# Reshaping a nanobody against a winged helix-turn-helix regulator

Our starting design was a nanobody of 125 residues, and the prediction could not settle where it sat on its target, a winged helix-turn-helix transcriptional regulator from the Terrabacteria group. Nothing here was measured in an experiment: the structures and the effects on binding were all computed.

Target sequence: MSCSLTERQKEILNFIQKEINTKGYPPTVREICRAVGLKSPSTVHGHLAKLEKKGYIKRDPTKPRAISVIYT

Starting nanobody: QVQLVESGGGVVQPGRSLRLSCAASGSISNIVYMGWYRQAPGKQRELVASILIRFDIPNYADSVKGRFTISRDNSKNTMYLQMNSLKPEDTAVYYCYASVYDASSGYFNKYNNYWGQGTQVTVSS

Modelled complex:
Amino acid sequence: MSCSLTERQKEILNFIQKEINTKGYPPTVREICRAVGLKSPSTVHGHLAKLEKKGYIKRDPTKPRAISVIYT
Amino acid sequence: QVQLVESGGGVVQPGRSLRLSCAASGSISNIVYMGWYRQAPGKQRELVASILIRFDIPNYADSVKGRFTISRDNSKNTMYLQMNSLKPEDTAVYYCYASVYDASSGYFNKYNNYWGQGTQVTVSS
Repeated sequence: MSCSLTERQKEILNFIQKEINTKGYPPTVREICRAVGLKSPSTVHGHLAKLEKKGYIKRDPTKPRAISVIYT
Repeated sequence: QVQLVESGGGVVQPGRSLRLSCAASGSISNIVYMGWYRQAPGKQRELVASILIRFDIPNYADSVKGRFTISRDNSKNTMYLQMNSLKPEDTAVYYCYASVYDASSGYFNKYNNYWGQGTQVTVSS
């Protein structure tokens, strides 16, 4: 399962889970941009879409902070 | 309940290696995230390395990338931190950490977090 992710996608997934664990809520797309050093929110949205398609996260892109990591 | 017991700390010279162990016991089937944090005197606790257990995806703080490796032995329910090329700035108490998820309905999973007692690592000439 993990072998299909790019290094950037692994960074994003780890950051999301770390933030949920430490802050109690997931990060925004802009917070992800800053954390992984990406310049554009649209690039992050692309990575999130791939993570979602591959079954690693669920999200609601119409709402802020609406991301969770899928473990089941 | 989950219990975490760290071992393997000690005093070593710069450039040497240590391997920390974290043995997990109790209701461990729902552990989804484990890791190592460290705290030096007068400083805040900081993430060193973590792993998304079910995906086998590790993550490292920039200060330890290339030197530290997180791993697991599933048969012993034990997580390891291999610390190579140790530096004086790695001196700290190292804590094992685990998150256990509650697969509740709704928008976000609920997590319970567990910490070990800590093990001292001192890198000094």

Each mutant was built on the best design up to that point, which we will call the current lead.

## N59→Q and Y111→R

With N59→Q in CDR2 and Y111→R in CDR3, the first mutant was predicted to bind about as tightly as the starting design. It did take up a definite position, with Q59 against the target's N14 and R111 against its I20 and Y71. Those contacts did not explain the lack of improvement, and neither substitution was kept.

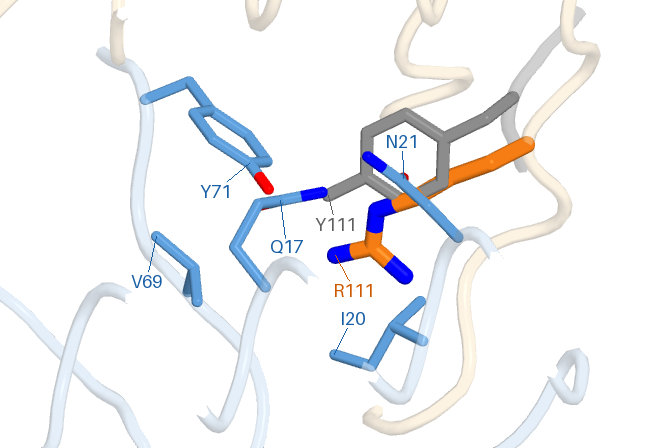
Y111→R is shown with the old side chain in gray, the new one in orange, and target residues Q17, I20, N21, V69 and Y71 in blue. Dashes in these pictures mark polar contacts in a single prediction; the description keeps to bonds found in a majority of the models.

## L52→I

L52→I, in CDR2, left predicted binding essentially unchanged. The substitution moved a branch within a hydrophobic side chain, but neither version could be placed reliably, so there were no contacts to compare. The starting design remained the current lead.

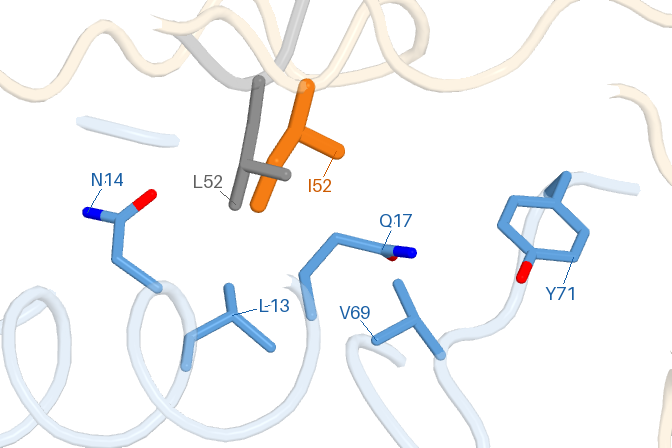
L52→I is shown with target residues L13, N14, Q17, V69 and Y71.

## Y97→W

Given Y97→W in CDR3, the nanobody was expected to bind worse. Tryptophan brought a larger ring system and removed the hydroxyl, but with the placement uncertain both before and after, the structures offered no explanation. Y97 stayed.

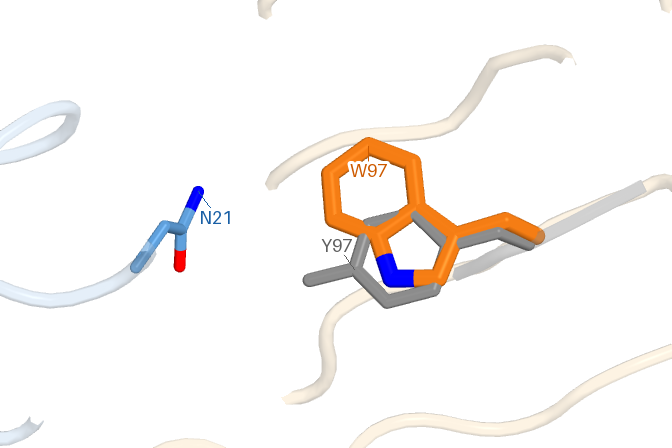
Y97→W is shown near target N21, with the old binder laid onto the new pose.

## R54→K and Y111→F

With R54→K in CDR2 and Y111→F in CDR3 applied, predicted binding was greatly enhanced. The nanobody went from an uncertain placement to a well-defined one. K54 rested on the target's Y71, and F111 lay against both that tyrosine and the target's helical residues Q17 and I20.

A plain aromatic ring plausibly suited this largely nonpolar patch, while lysine offered a flexible hydrocarbon stem to the tyrosine. Because the substitutions arrived together, neither could take the credit alone. Both were carried forward in the new current lead.

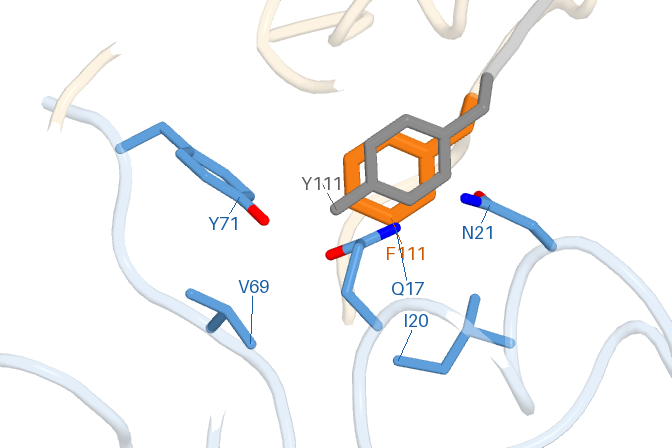
Y111→F is shown with target residues Q17, I20, N21, V69 and Y71.

## Y97→E

Against the CDR3 mutant Y97→E, the current lead was by far the better predicted binder. Y97 had been lying against N21 on the target's helix, and with glutamate the complex no longer had a dependable arrangement. A shorter, charged side chain probably could not replace the flat surface of the ring. The substitution was dropped.

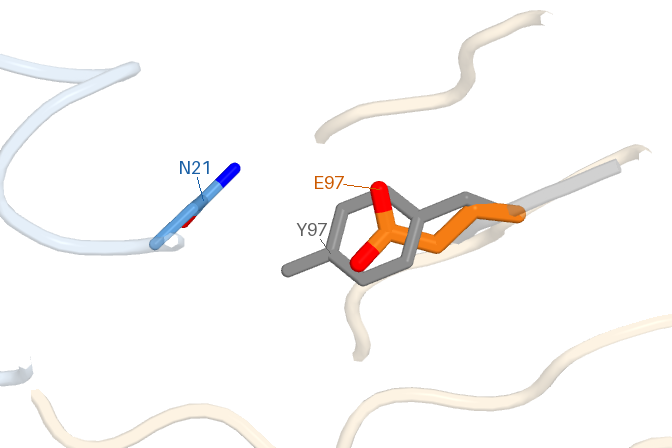
Y97→E is shown beside target N21.

## L52→Q

Taken alone, L52→Q gave a mutant predicted to bind far less tightly than the current lead. This CDR2 leucine had covered the target's L13, N14 and Q17, along one face of the helix, and glutamine left the nanobody without a clear position. The likely cost was a polar amide in a place suited to nonpolar packing. L52 was retained.

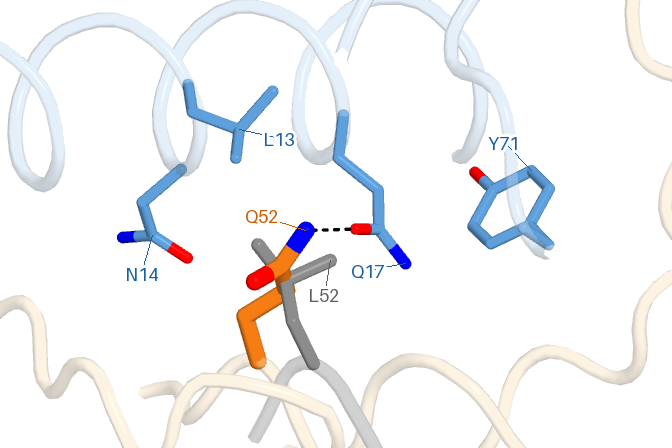
L52→Q is shown with target residues L13, N14, Q17 and Y71.

## Y97→W alongside K54 and F111

Y97→W, now made in the design carrying K54 and F111, sharply weakened predicted binding. This time there was a defined interface to lose, including the tyrosine's contact with target N21, and the mutant could not be placed with confidence. Together with the glutamate result, this suggested that tyrosine's particular size or hydroxyl mattered, since aromatic character alone was not enough. The current lead stood.

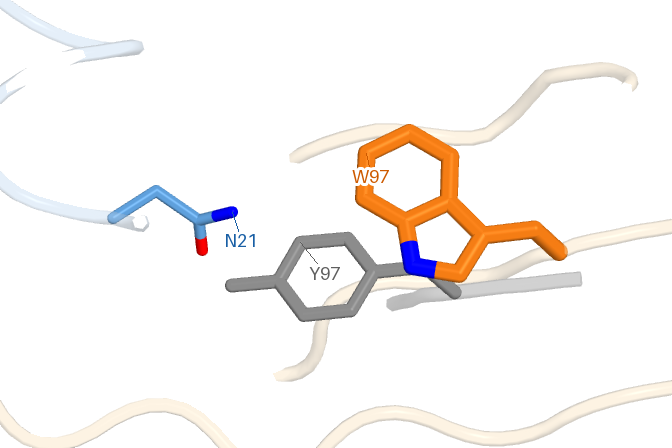
Y97→W is shown beside target N21.

## I57→Q

Given I57→Q in CDR2, the nanobody was expected to bind much worse. Isoleucine had leaned on the target's K10, whereas the glutamine mutant found no settled orientation. Lysine has a long nonpolar stretch beneath its charge, and isoleucine may have been the better partner for it. I57 stayed.

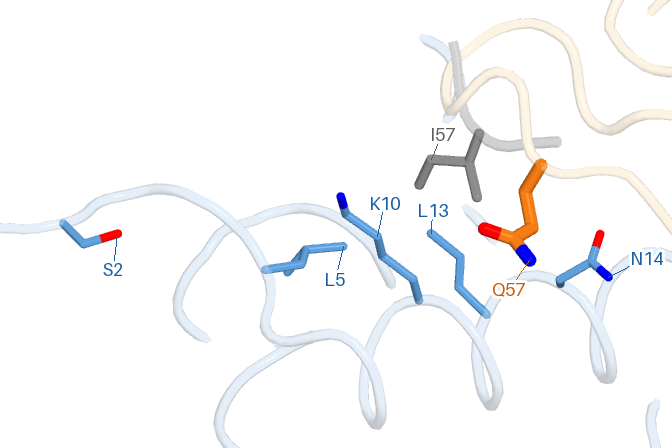
I57→Q is shown with target residues S2, L5, K10, L13 and N14.

## F55→S

With F55→S applied in CDR2, modelled binding was greatly reduced. The phenylalanine had nestled among the target's L13, Y56, V69 and Y71, a hydrophobic cluster drawn from helix, strand and loops. With serine, the placement became uncertain, presumably because so small and polar a side chain could not cover that surface. The mutant was set aside.

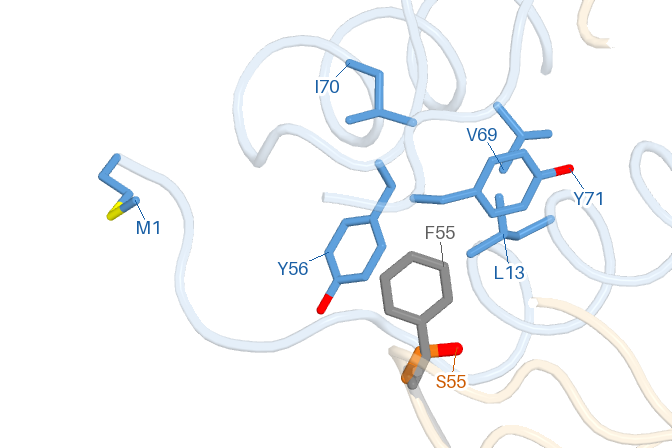
F55→S is shown with target residues including L13, Y56, V69 and Y71.

## L52→F and Y101→F

Against a mutant combining L52→F in CDR2 with Y101→F in CDR3, the current lead was much the better predicted binder. L52 had touched the target's L13, N14 and Q17, and Y101 its terminal T72, but the mutant had no reliable binding position. A rigid ring at position 52 may have crowded the helix, although the two effects could not be separated. Neither substitution was kept.

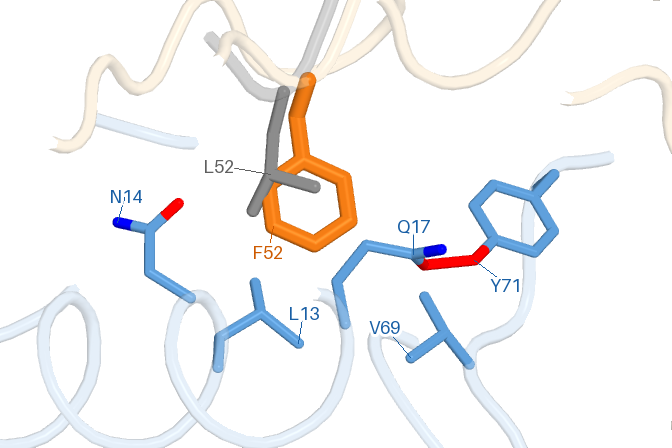
L52→F is shown with target residues L13, N14, Q17, V69 and Y71.

## F55→L

On its own, F55→L gave a mutant predicted to bind less tightly than the current lead. Leucine still reached the target's Y56, but no longer its L13, V69 or Y71. Elsewhere, the nanobody's Y107 lost a hydrogen bond to the backbone of target R59.

The penalty was milder than with serine, suggesting that hydrophobic character did part of the job and the broad ring did the rest. F55 remained.

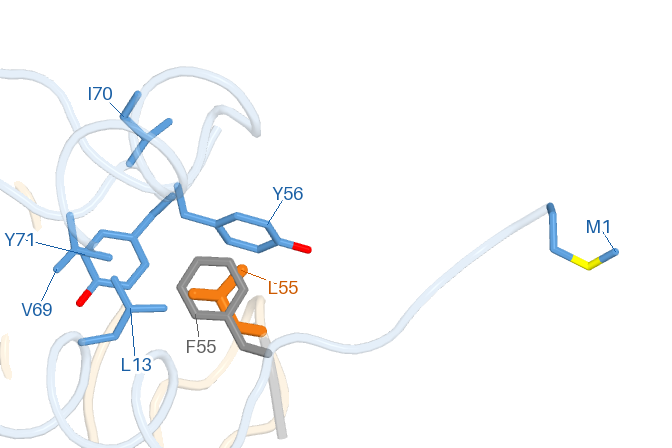
F55→L is shown with target residues including L13, Y56, V69 and Y71.

## F108→L and F111→Y

Together, the CDR3 substitutions F108→L and F111→Y weakened predicted binding. F108 had rested on the target's A66 and I67, whereas leucine made no lasting contact. Y111 stayed against target Q17 and I20 and added a hydrogen bond to Q17, but gave up target Y71. The bond from the nanobody's Y107 to the backbone of target R59 also disappeared.

The new hydrogen bond apparently did not make up for these losses, though the blame could not be assigned to either substitution alone. Both were discarded.

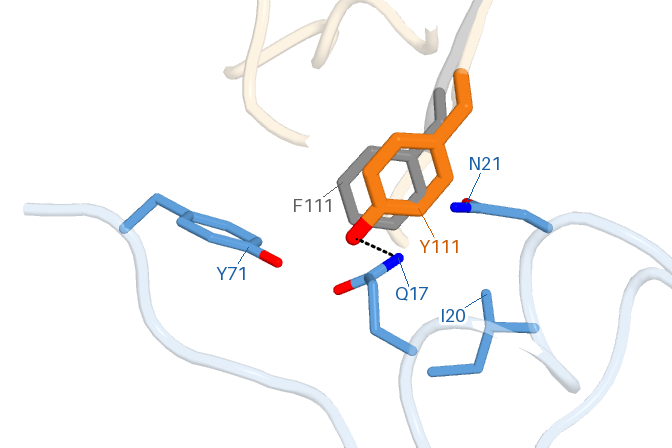
F111→Y is shown with target residues Q17, I20, N21 and Y71.

## K54→N

Given K54→N in CDR2, the nanobody was expected to bind worse. Asparagine touched the target's Y71 as lysine had, so the local contacts did not explain the decline. The nanobody's Y107 again lost its hydrogen bond to the backbone of target R59, but that did not establish a cause. K54 was kept.

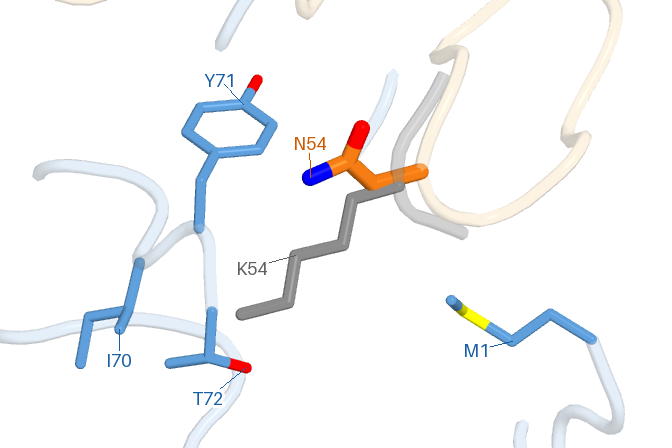
K54→N is shown with target residues M1, I70, Y71 and T72.

## Y101→L

With Y101→L applied in CDR3, predicted binding was enhanced. Tyrosine had touched the target's T72, while leucine had no consistent partner on the target, and the hydrogen bond from the nanobody's Y107 to the backbone of target R59 was lost once more.

These contacts did not account for the gain, but they suggested that neither interaction was essential. This mutant became the current lead.

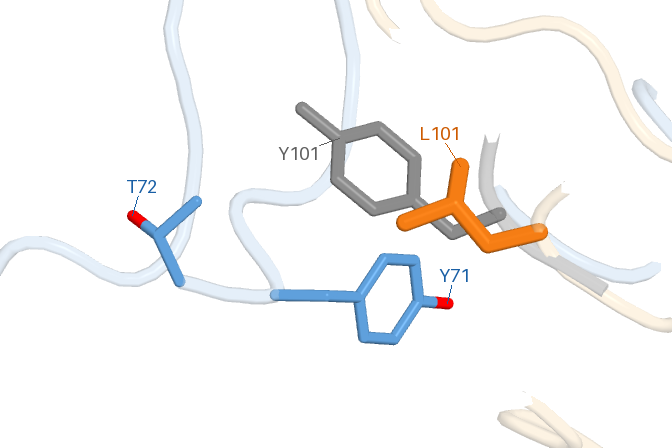
Y101→L is shown with target residues Y71 and T72.

## S50→N

Compared with the CDR2 mutant S50→N, the current lead was predicted to be the far better binder. Serine had only grazed the target's N14, yet asparagine left the whole complex poorly defined. There may have been room for only a small side chain, so a light contact was no sign that the position was free to change. S50 stayed.

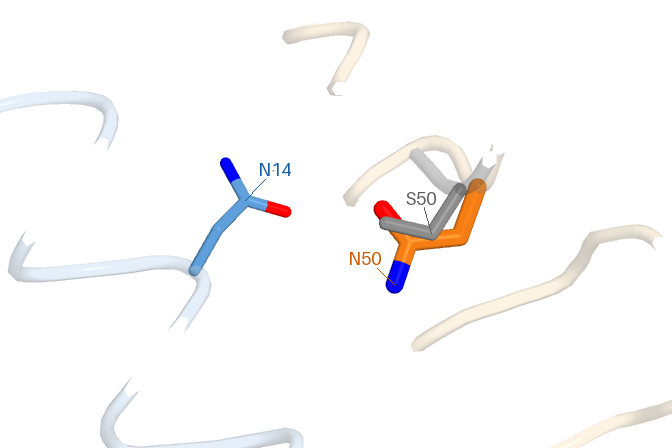
S50→N is shown near target N14, with the mutant laid onto the earlier design's pose.

## Y107→F

Taken alone, Y107→F in CDR3 gave a mutant predicted to bind more tightly than the current lead. Tyrosine had lain against the target's K58 and D60, with its backbone hydrogen-bonded to target S68. Phenylalanine preserved all of this and extended its packing to target R59, A66, I67 and S68. Next door, the nanobody's F108 gained a contact with target P26.

The tyrosine's bond to target R59 was already gone, so shedding the hydroxyl probably cost little and let the ring settle closer to the target's strands and the loop between them. The substitution joined the current lead.

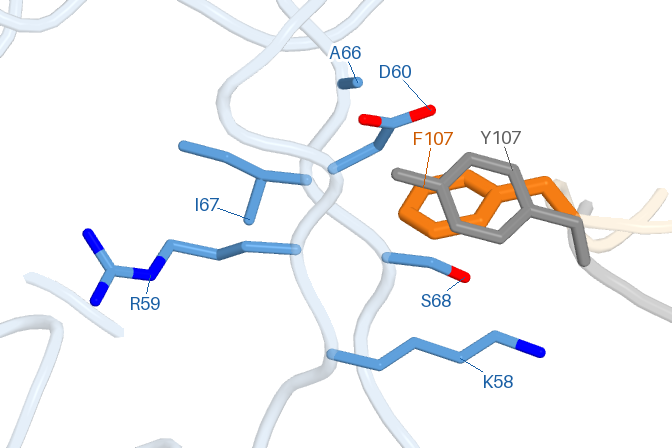
Y107→F is shown with target residues K58, R59, D60, A66, I67 and S68.

## L52→Y and N59→H

The CDR2 pair L52→Y and N59→H greatly weakened predicted binding. L52 had been touching the target's L13, N14, Q17 and Y71. Tyrosine kept only L13 of these, while reaching target V69 and hydrogen-bonding to the backbone of target I70. H59 retained asparagine's contact with target N14 and added a hydrogen bond to it.

The surrounding interface shifted too. The nanobody's K54 and I57 picked up target T72 and Y56, respectively, but its framework residue L47 left target K18, and its F55 left target L13 and V69. A bulky ring at position 52 may have displaced this packing, although the histidine's share was unknown. Neither substitution was carried forward.

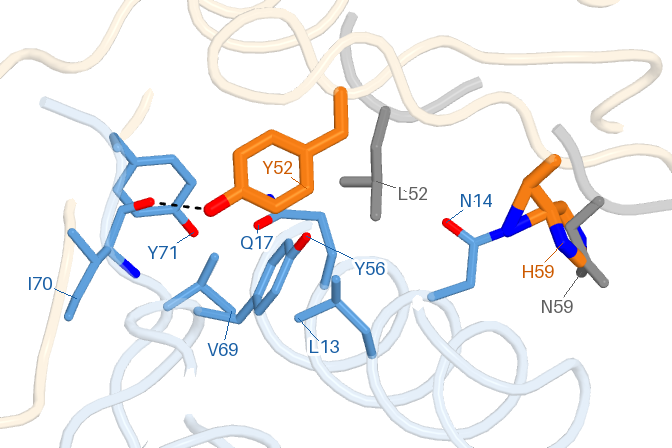
L52→Y and N59→H are shown with target residues L13, N14, Q17, Y56, V69, I70 and Y71.

## R54→K, Y101→L, Y107→F and Y111→F together

The best design overall carried these four substitutions. It was predicted to bind far better than the start, and its interface was modelled with confidence.

Final nanobody: QVQLVESGGGVVQPGRSLRLSCAASGSISNIVYMGWYRQAPGKQRELVASILIKFDIPNYADSVKGRFTISRDNSKNTMYLQMNSLKPEDTAVYYCYASVLDASSGFFNKFNNYWGQGTQVTVSS

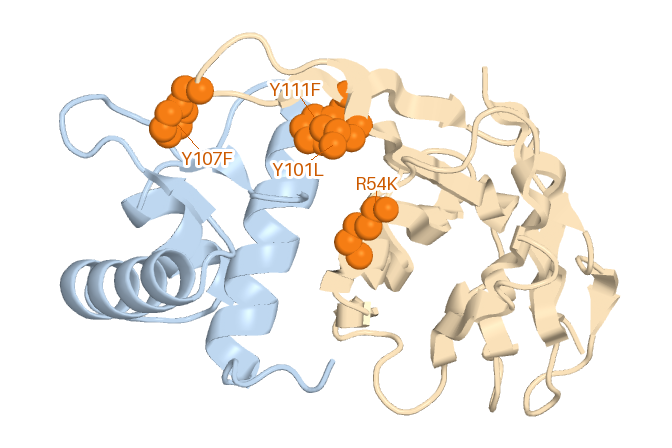
The whole final complex is shown with the target in pale blue, the nanobody in pale orange, and the side chains that differ from the start as orange spheres.

## What this target wanted from a binder

The predictions favored closely fitted nonpolar side chains across the target's helix from K10 to N21 and the neighboring surface around its V69 and Y71. On the nanobody, that meant leucine at 52 and isoleucine at 57 against the helix, with phenylalanines at 55 and 111 bridging from the helix to target Y71. Phenylalanines at 107 and 108 extended the interface over the target's strands and loops. The support for 108 and 111 came only from paired substitutions. Lysine was preferred to asparagine at 54, and leucine to tyrosine at 101, for reasons the contacts left open.

Polar contacts surrounded this packing in the final model. The nanobody's small S50 and the backbone of its I57 hydrogen-bonded to target N14, while its Y97, S99 and N113 gathered around target N21. The backbone of its F107 bonded to target S68, and its N109 to the backbone of target V69.

The predictions disfavored polar replacements at nanobody positions 52, 55 and 57, a smaller hydrophobe at 55, asparagine at 50, and glutamate or tryptophan at 97. Both paired mutants with an aromatic ring at 52 also fared badly. Where a mutant gained hydrogen bonds but gave up established nonpolar packing, the predictions favored keeping the packing.